Minibinder design against an HPt domain-containing protein from Desulfovibrionaceae

The starting design was a 90-residue helical minibinder that lay with its first two helices against the target, an HPt domain-containing protein from Desulfovibrionaceae. All structures and outcomes here came from computation, and none was measured in an experiment.

Target sequence: MDTQAAMERLGIDPAGYAPILAVSAREIDKRLELCRAALADGNLADLALHAHTLKSTTSTIGAMKSAQYARSLEHAADAGKIDEAASHLRDLEKELRAVVCSIQAAQREITTTQPAGPTPRS

Starting design: SREELAAEDEETREEFAAIARRIRRNFRRRIREFNRLRRRGKSSGEVEAERQRLIEQMEQFLEFFRDNASYYPDAVELLREALRELLRLA

The predicted pose of the binder on its target:
Amino acid sequence: MDTQAAMERLGIDPAGYAPILAVSAREIDKRLELCRAALADGNLADLALHAHTLKSTTSTIGAMKSAQYARSLEHAADAGKIDEAASHLRDLEKELRAVVCSIQAAQREITTTQPAGPTPRS
Amino acid sequence: SREELAAEDEETREEFAAIARRIRRNFRRRIREFNRLRRRGKSSGEVEAERQRLIEQMEQFLEFFRDNASYYPDAVELLREALRELLRLA
């Protein structure tokens, strides 16, 4: 994941980028669950919709390998190729675990340059 | 529980709104700088390149919010207003 290229492409600084990373990590987790449920239900239209959102989210934050897998998943779902879609979803999930780890690492580096004051949650 | 999920959705909604407000402030500042560039008589090539960069960056954010935060339309509308202002300079 190339965070510096993503910030340059978006025209934002680290303080503007950090909250985008935070919401993106949560949206990735949510959309992966939705993809798994859609595939289990055979709902390929919903699967394609969620894959499209994951493609947008990952490309925005610079996770371009994940964006490519999400595009492949979207295309397989649109084509009705359930076995191919299942294979792409497994690949995408593997890559998205690496993306979430990269977001956590990037968040630590960004917070050392600008103090954040998150509200504790219980 | 349903209440815990609703609280998480509200937190996410507030985060998207805060992001949108920060992006809007940043783009309003950059639009003022662009207007200064245009008034100083920079070459038409430099002015058009900067305008296209601003439009492209705002459209990327608008797409991100439409795809990831469509259920929070306030964030989308904030960015649309900034884009409309930029396009009026064309």

On binder helix 1, E15, F16 and I19 gathered around target V23. E15 also formed a salt bridge with target R26, I19 reached target P19 and I20, and R22 rested on target A15. On helix 2, Q57, Q60 and F61 surrounded target L10, and F64 covered target I20 and T60. Binder Q60, D67 and N68 hydrogen-bonded to target R9, S56 and T57, respectively.

Each variant was built on the best design so far, called the reference, and compared with it. Residues belong to the binder unless marked as the target's.

1. E15M with E63W came out behind in the prediction. Methionine kept neither the glutamate's salt bridge to target R26 nor its packing on target V23, while W63 only grazed target H52 and S56. The hydrogen bond from N68 to target T57 also disappeared. The pair seems to have given up polar contacts without finding a surface for either hydrophobic side chain.

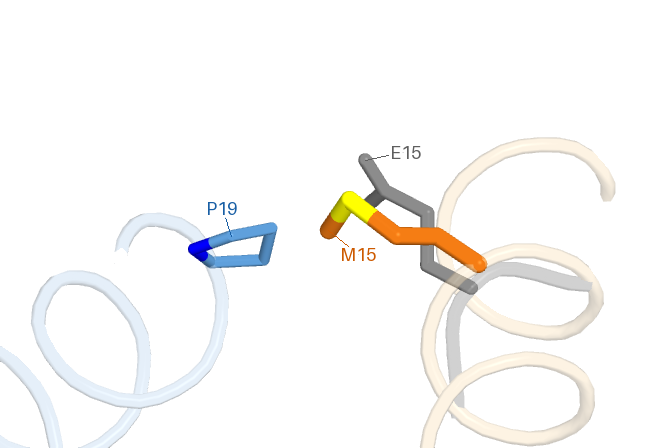
E15M near target P19, with the old binder laid onto the new pose, the old side chain in gray, the new one in orange and target residues in blue. Throughout, dashed lines are the polar contacts of just the one model drawn; the description keeps to bonds found in a majority of the models.

2. The combination of E11L, R22D, F61L and D67A also finished behind in the prediction. D22 left target A15, L61 held target L10 but no longer reached target I12 or I20, and A67 could not hydrogen-bond to target S56. Position 11 had no steady contact either way. The pose shifted and Q60 lost its bond to target R9, so the damage was too widespread to assign to one mutation.

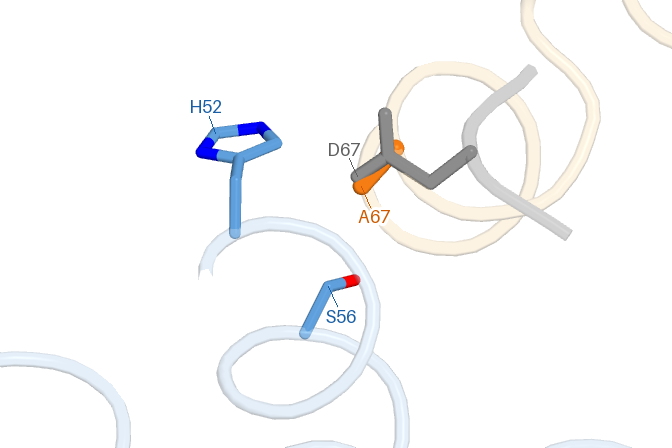
D67A with target H52 and S56.

3. N26A came out behind in the prediction. The asparagine had only brushed G11 and I12 in a target loop, and alanine made no steady contact. So small a loss explains little, though a polar side chain may suit the loop's exposed backbone.

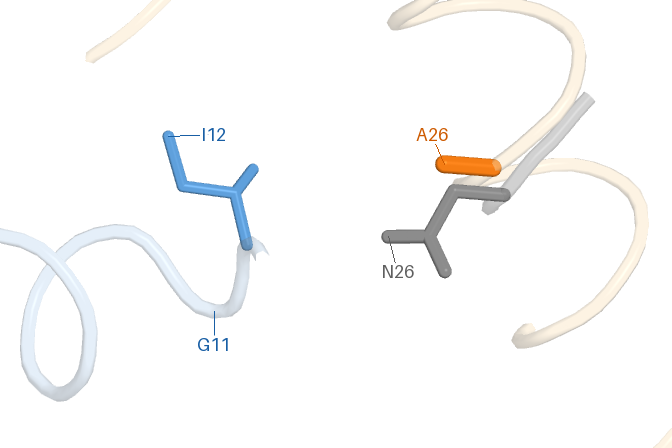
N26A with target G11 and I12.

4. Q60I came out ahead in the prediction and became the reference. Isoleucine gave up the glutamine's hydrogen bond to target R9 but still packed against target R9 and L10. A branched hydrocarbon probably suited the leucine and the aliphatic stem of the arginine, while a hydrogen bond competing with water may have been worth little.

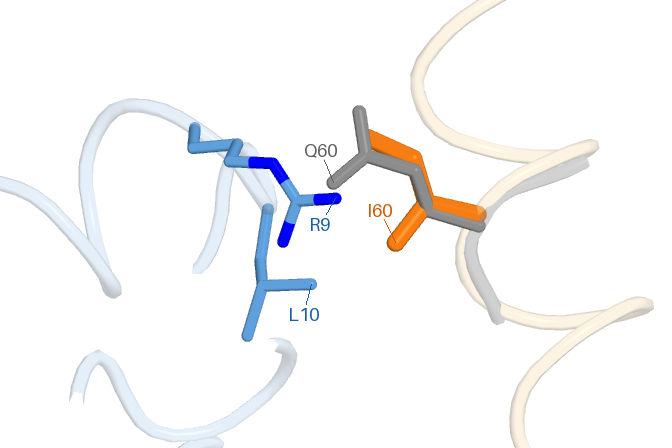
Q60I with target R9 and L10.

5. Q57N fell behind the new reference in the prediction. Glutamine had hydrogen-bonded to the backbone of target E8 and packed on target L10. The shorter amide bonded to the backbone of target R9 instead and added packing on target G11. These contacts offer no clear reason for the setback.

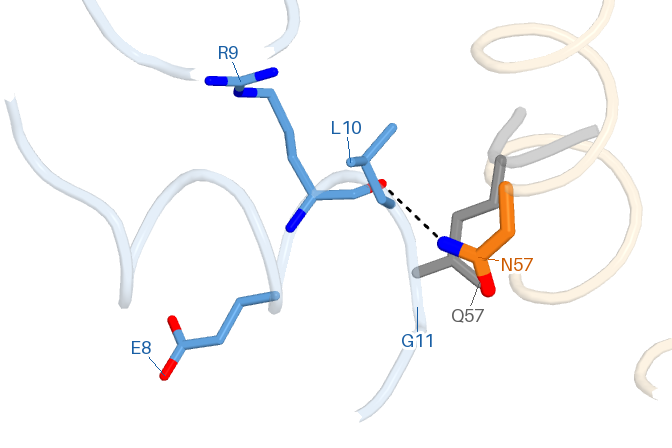
Q57N with target E8, R9, L10 and G11.

6. R22Y with F61H moved ahead in the prediction, and both were carried forward. Arginine had rested on target A15 and G16, whereas tyrosine packed on target I12 and G16 and hydrogen-bonded to target D13. H61 lost the phenylalanine's contacts with target I12 and I20, but stayed on target L10 and bonded to its backbone. Q57 also gained packing on target G11. Rings bearing polar groups plausibly suited this mixture of hydrophobic side chains and hydrogen-bond acceptors, although their contributions were not separated.

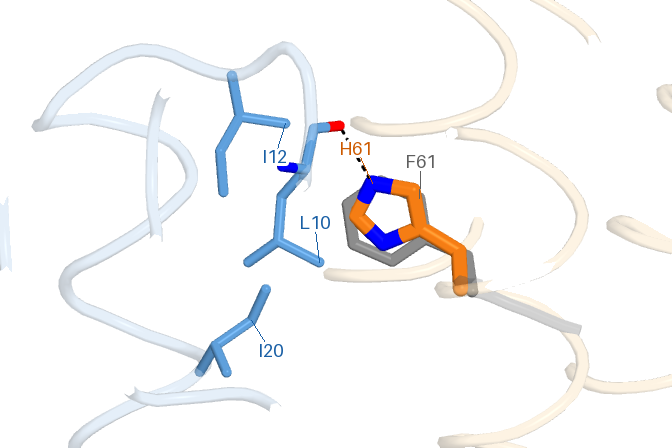
F61H with target L10, I12 and I20.

7. Y22R with F27E came out far behind in the prediction. The restored arginine kept only target G16, losing the packing on target I12 and the bond to target D13. E27 lost the phenylalanine's light touch on target L10 and G11. Removing the tyrosine may have mattered, but so may placing a charge where F27 could have supported the binder's own fold.

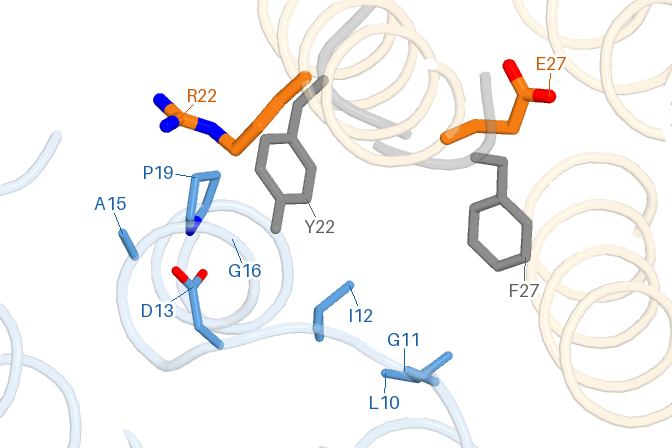
Y22R and F27E with target L10, G11, I12, D13, A15, G16 and P19.

8. Together, T12E, E14R, Q57N and R66K came out ahead in the prediction and formed the next reference. Threonine had scarcely reached target R26 and E27, while E12 made a salt bridge with target K30, despite lying near the like-charged target E27. N57 now bonded to the backbones of both target E8 and R9. Positions 14 and 66 had no steady contacts before or after. Since Q57N alone had lost ground in variant 5, either its value depended on its surroundings or the other mutations outweighed it.

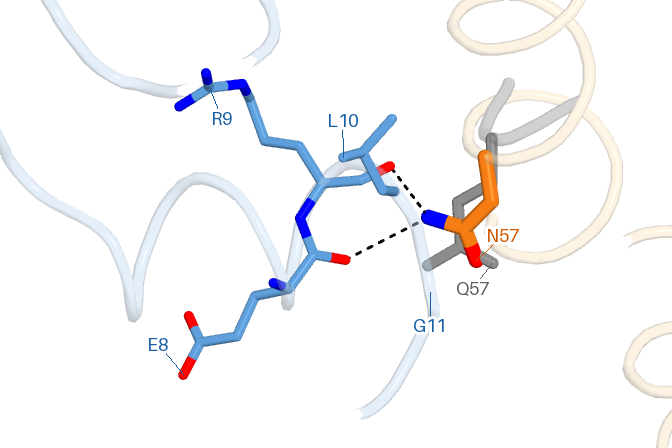
Q57N with target E8, R9, L10 and G11.

9. The prediction put F64N with D67Q behind. F64 had spanned target I20, V23, T57 and T60, but asparagine reached only the last of these, albeit with a hydrogen bond. Q67 lost the aspartate's bond to target S56. Elsewhere, H61 came off target I12 and N68 lost its bond to target T57. One new polar contact apparently could not replace broad packing and the bonds beside it.

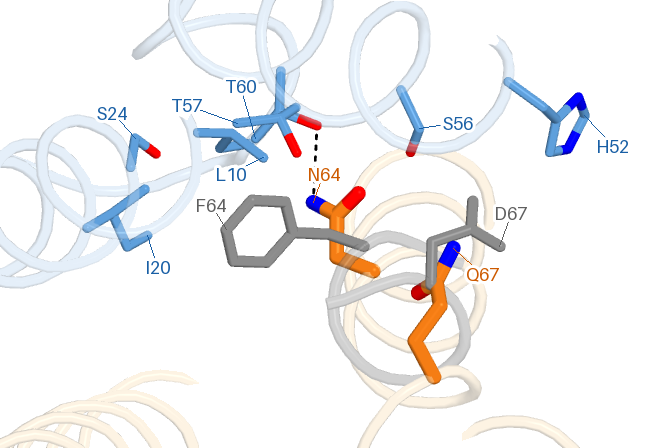
F64N and D67Q with target L10, I20, S24, H52, S56, T57 and T60.

10. E15S with N68Y came out behind in the prediction. Serine lost the salt bridge to target R26 and hardly met target V23. Tyrosine gave up the bond to target T57 for a glancing contact with target E27, and neighboring D67 let go of target S56. New hydrogen bonds from Y22 to the target D13 backbone and from K66 to target H52 evidently did not compensate.

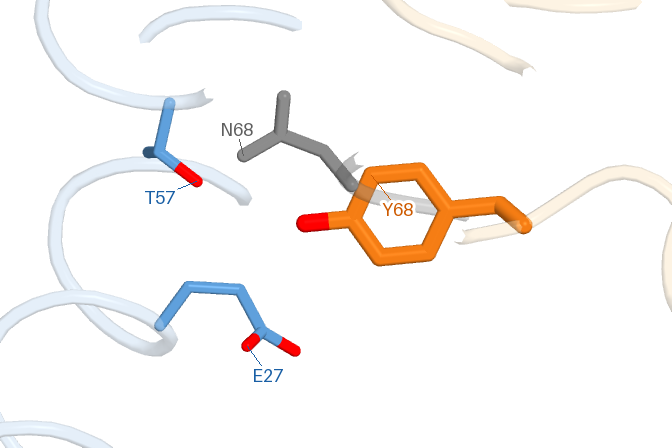
N68Y with target E27 and T57, the old binder laid onto the new pose.

11. F64M on its own landed behind in the prediction. Methionine retained target I20 but lost target V23, T57 and T60. The E12 salt bridge and the bond from D67 to target S56 went too, although Y22 and F27 gained contacts with the target loop. Hydrophobicity alone seemed insufficient here, and the broad, rigid ring probably helped seat the binder.

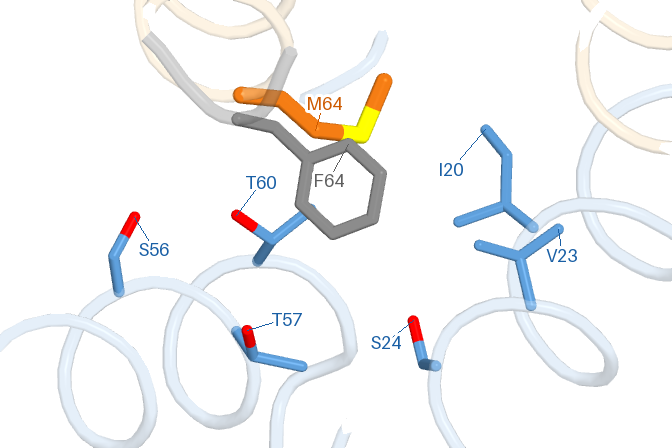
F64M with target I20, V23, S24, S56, T57 and T60.

12. I19R came out far behind in the prediction. Isoleucine had sat against target P19, I20 and V23, of which arginine kept only target I20. F64 also came off target I20, and H61 off target I12. A long, charged side chain in this nonpolar patch probably disrupted the packing of both binder helices.

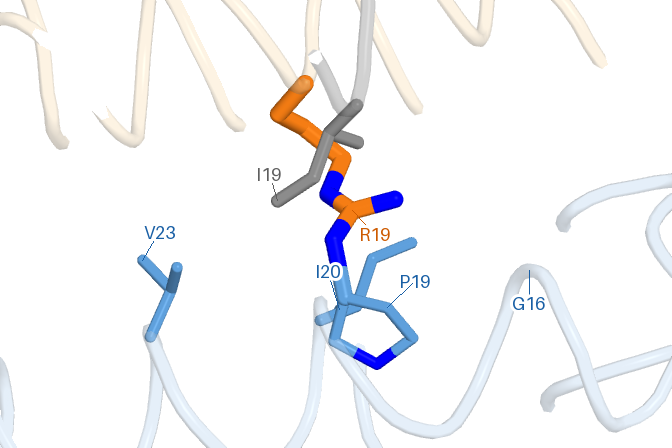
I19R with target G16, P19, I20 and V23.

13. L79I with L86V came out ahead in the prediction, and the reference took on both. These positions lay on helix 3 and had no steady target contact before or after. The only gain at the interface was F27 packing on target G11. A subtle adjustment of the helical bundle is possible, but the contacts do not establish a cause.

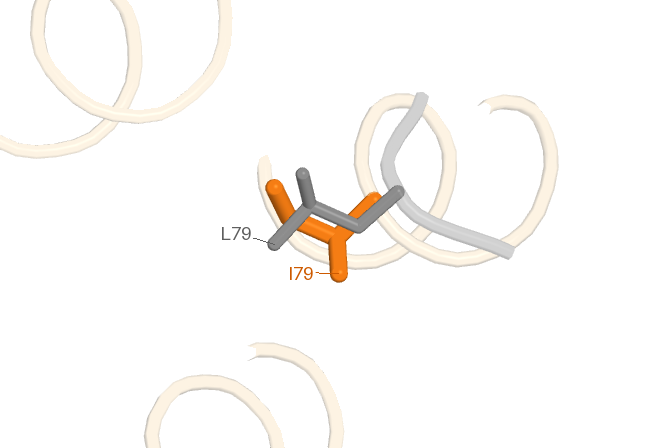
L79I, with no target residue close enough to be drawn.

14. N57Q with H61L slipped behind in the prediction. Glutamine kept the backbone bond to target E8 but lost the one to target R9. Leucine still packed on target L10 but could not bond to its backbone. F27 also left target G11, while Y22 gained packing on target D13. The result suggests that hydrogen bonds to this stretch of backbone were useful, without showing which mutation cost more.

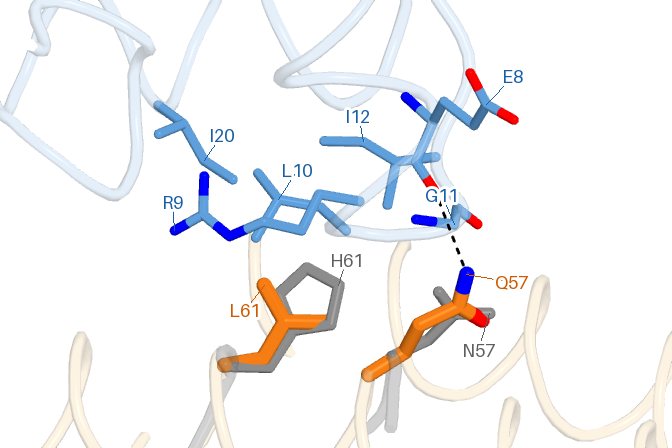
N57Q and H61L with target E8, R9, L10, G11, I12 and I20.

15. The set Y22L, N26R, E56Y and F64I came out far behind in the prediction. No reliable pose emerged, so the new contacts are unknown. In the reference, Y22 had bonded to target D13, N26 to the target G11 backbone, and F64 had covered target I20, V23 and T60. E56 had merely skimmed target R9. Changing three contributing residues at once may have left too little to position the binder.

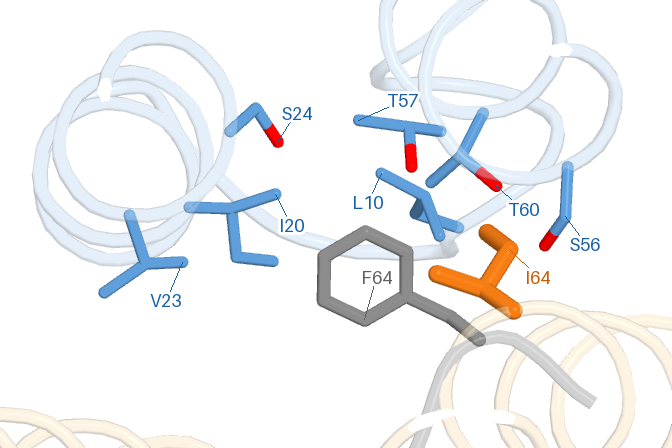
F64I with target L10, I20, V23, S24, S56, T57 and T60, the variant laid onto the earlier design's pose.

16. With N26Y, N57E, I60W and N68S, the design again finished far behind in the prediction, and its placement was uncertain. The three asparagines had bonded to the backbone of target G11, the backbone of target E8 and R9, and target T57, respectively. Glutamate cannot normally donate a hydrogen bond to a backbone carbonyl, and tryptophan may have crowded the space I60 filled beside target R9 and L10. Neither explanation was tested separately.

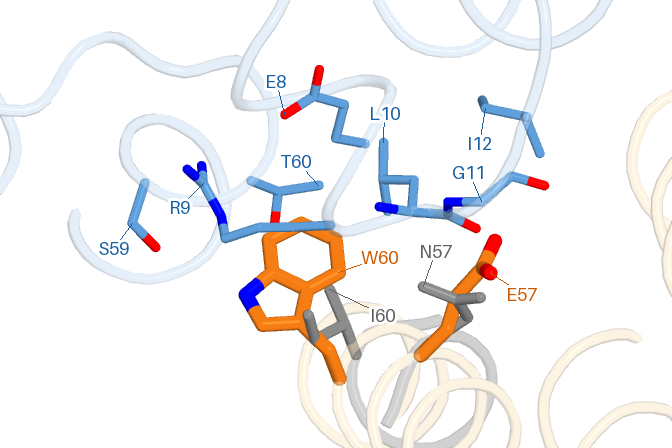
I60W and N57E with target E8, R9, L10, G11, I12, S59 and T60, the variant laid onto the earlier design's pose.

17. H61Y with F64K came out far behind in the prediction and gave no trustworthy pose. Lysine put a charge where phenylalanine had met target I20 and V23, and the longer tyrosine may have been unable to reproduce the histidine's bond to the target L10 backbone. The outcome agreed with the earlier replacements of F64, but could not isolate either mutation.

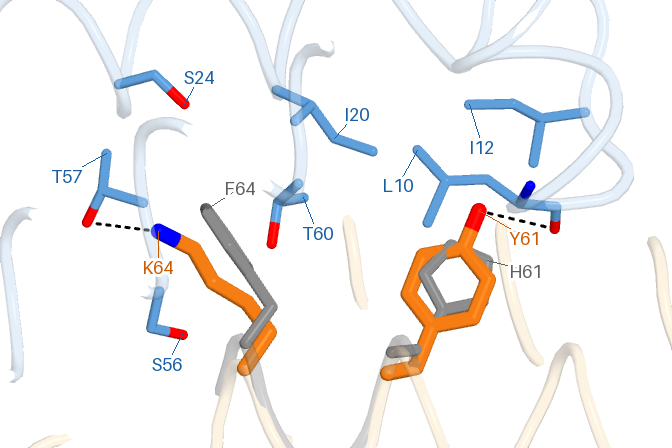
F64K and H61Y with target L10, I12, I20, S24, S56, T57 and T60.

18. The prediction placed E12L with E15Y far behind. L12 packed on target R26, and Y15 on target V23 and P120, but the salt bridges to target K30 and R26 were both gone. Y22 also lost target A15. This charged edge of the site appeared to prefer polar partners to added hydrophobic bulk.

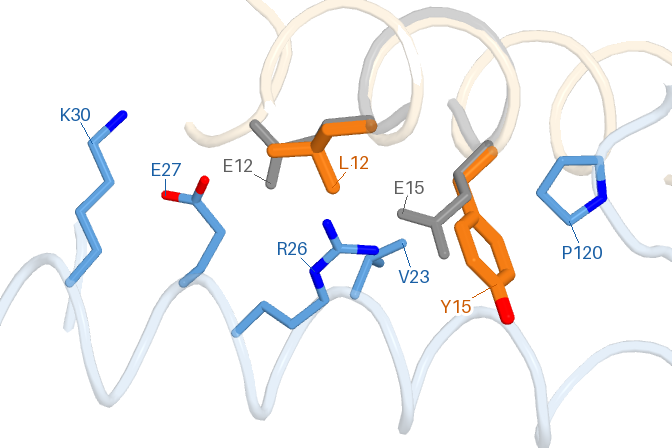
E15Y and E12L with target V23, R26, E27, K30 and P120.

19. E15S with E63S came out about level in the prediction, leaving the reference unchanged. S15 replaced the salt bridge to target R26 with a hydrogen bond, and position 63 still only grazed target S56. E12 lost its bridge to target K30, while Y22 traded target A15 for target I12. Neither salt bridge therefore seemed indispensable. This also hints that N68Y was the costlier mutation in variant 10, although serine had not bonded to target R26 there.

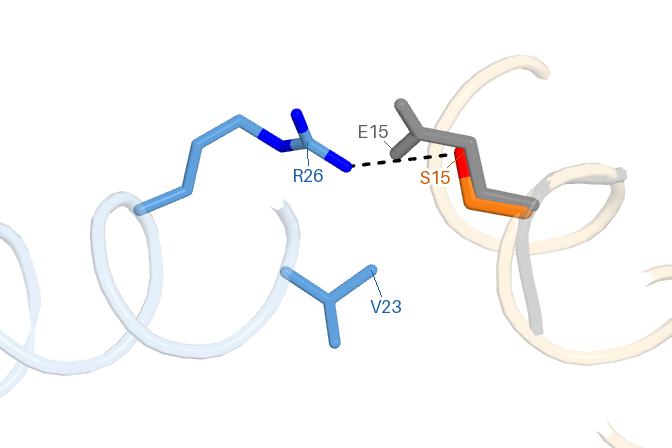
E15S with target V23 and R26.

The best design overall was variant 13, which carried T12E, E14R, R22Y, Q57N, Q60I, F61H, R66K, L79I and L86V. It came out far ahead of the starting design in the prediction, with a confidently modelled interface.

Final design: SREELAAEDEEERREFAAIARYIRRNFRRRIREFNRLRRRGKSSGEVEAERQRLIENMEIHLEFFKDNASYYPDAVELIREALREVLRLA

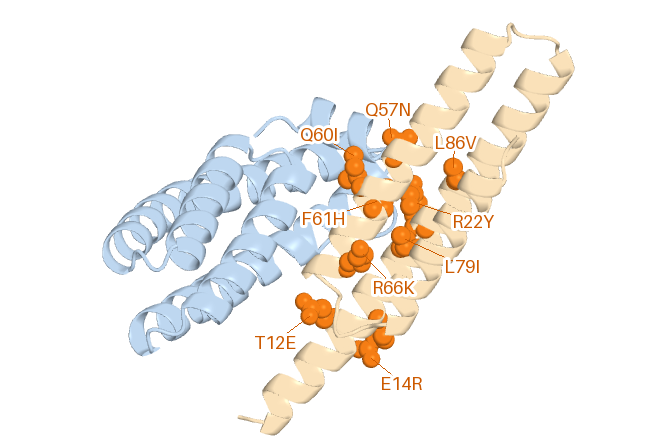
The whole final complex, with the target in pale blue, the binder in pale orange and the side chains that differ from the start as orange spheres.

The predictions favored a hydrophobic center over target P19, I20 and V23, supplied by binder I19 and F64 with support from F16. Beside it, they preferred isoleucine to glutamine at position 60, against target R9 and L10. These preferences at 19, 60 and 64 each had support from a single-mutation variant.

Along target E8 to D13, the predictions favored side chains that could hydrogen-bond. N57 and H61 combined packing with backbone bonds, N26 and R30 bonded to the target G11 backbone, and Y22 offered a ring for packing and a hydroxyl for target D13. The evidence for Y22, N57 and H61 came from combinations, and N57 had not helped alone.

At the edges, the favored designs kept short polar residues at 67 and 68 for target H52, S56 and T57. Glutamates at 12 and 15 faced target K30 and R26, though serine at 15 was tolerated in one pairing. The predictions argued against putting charge into the hydrophobic center, giving up the ring at 64, or replacing the polar edge contacts with bulky hydrophobic side chains.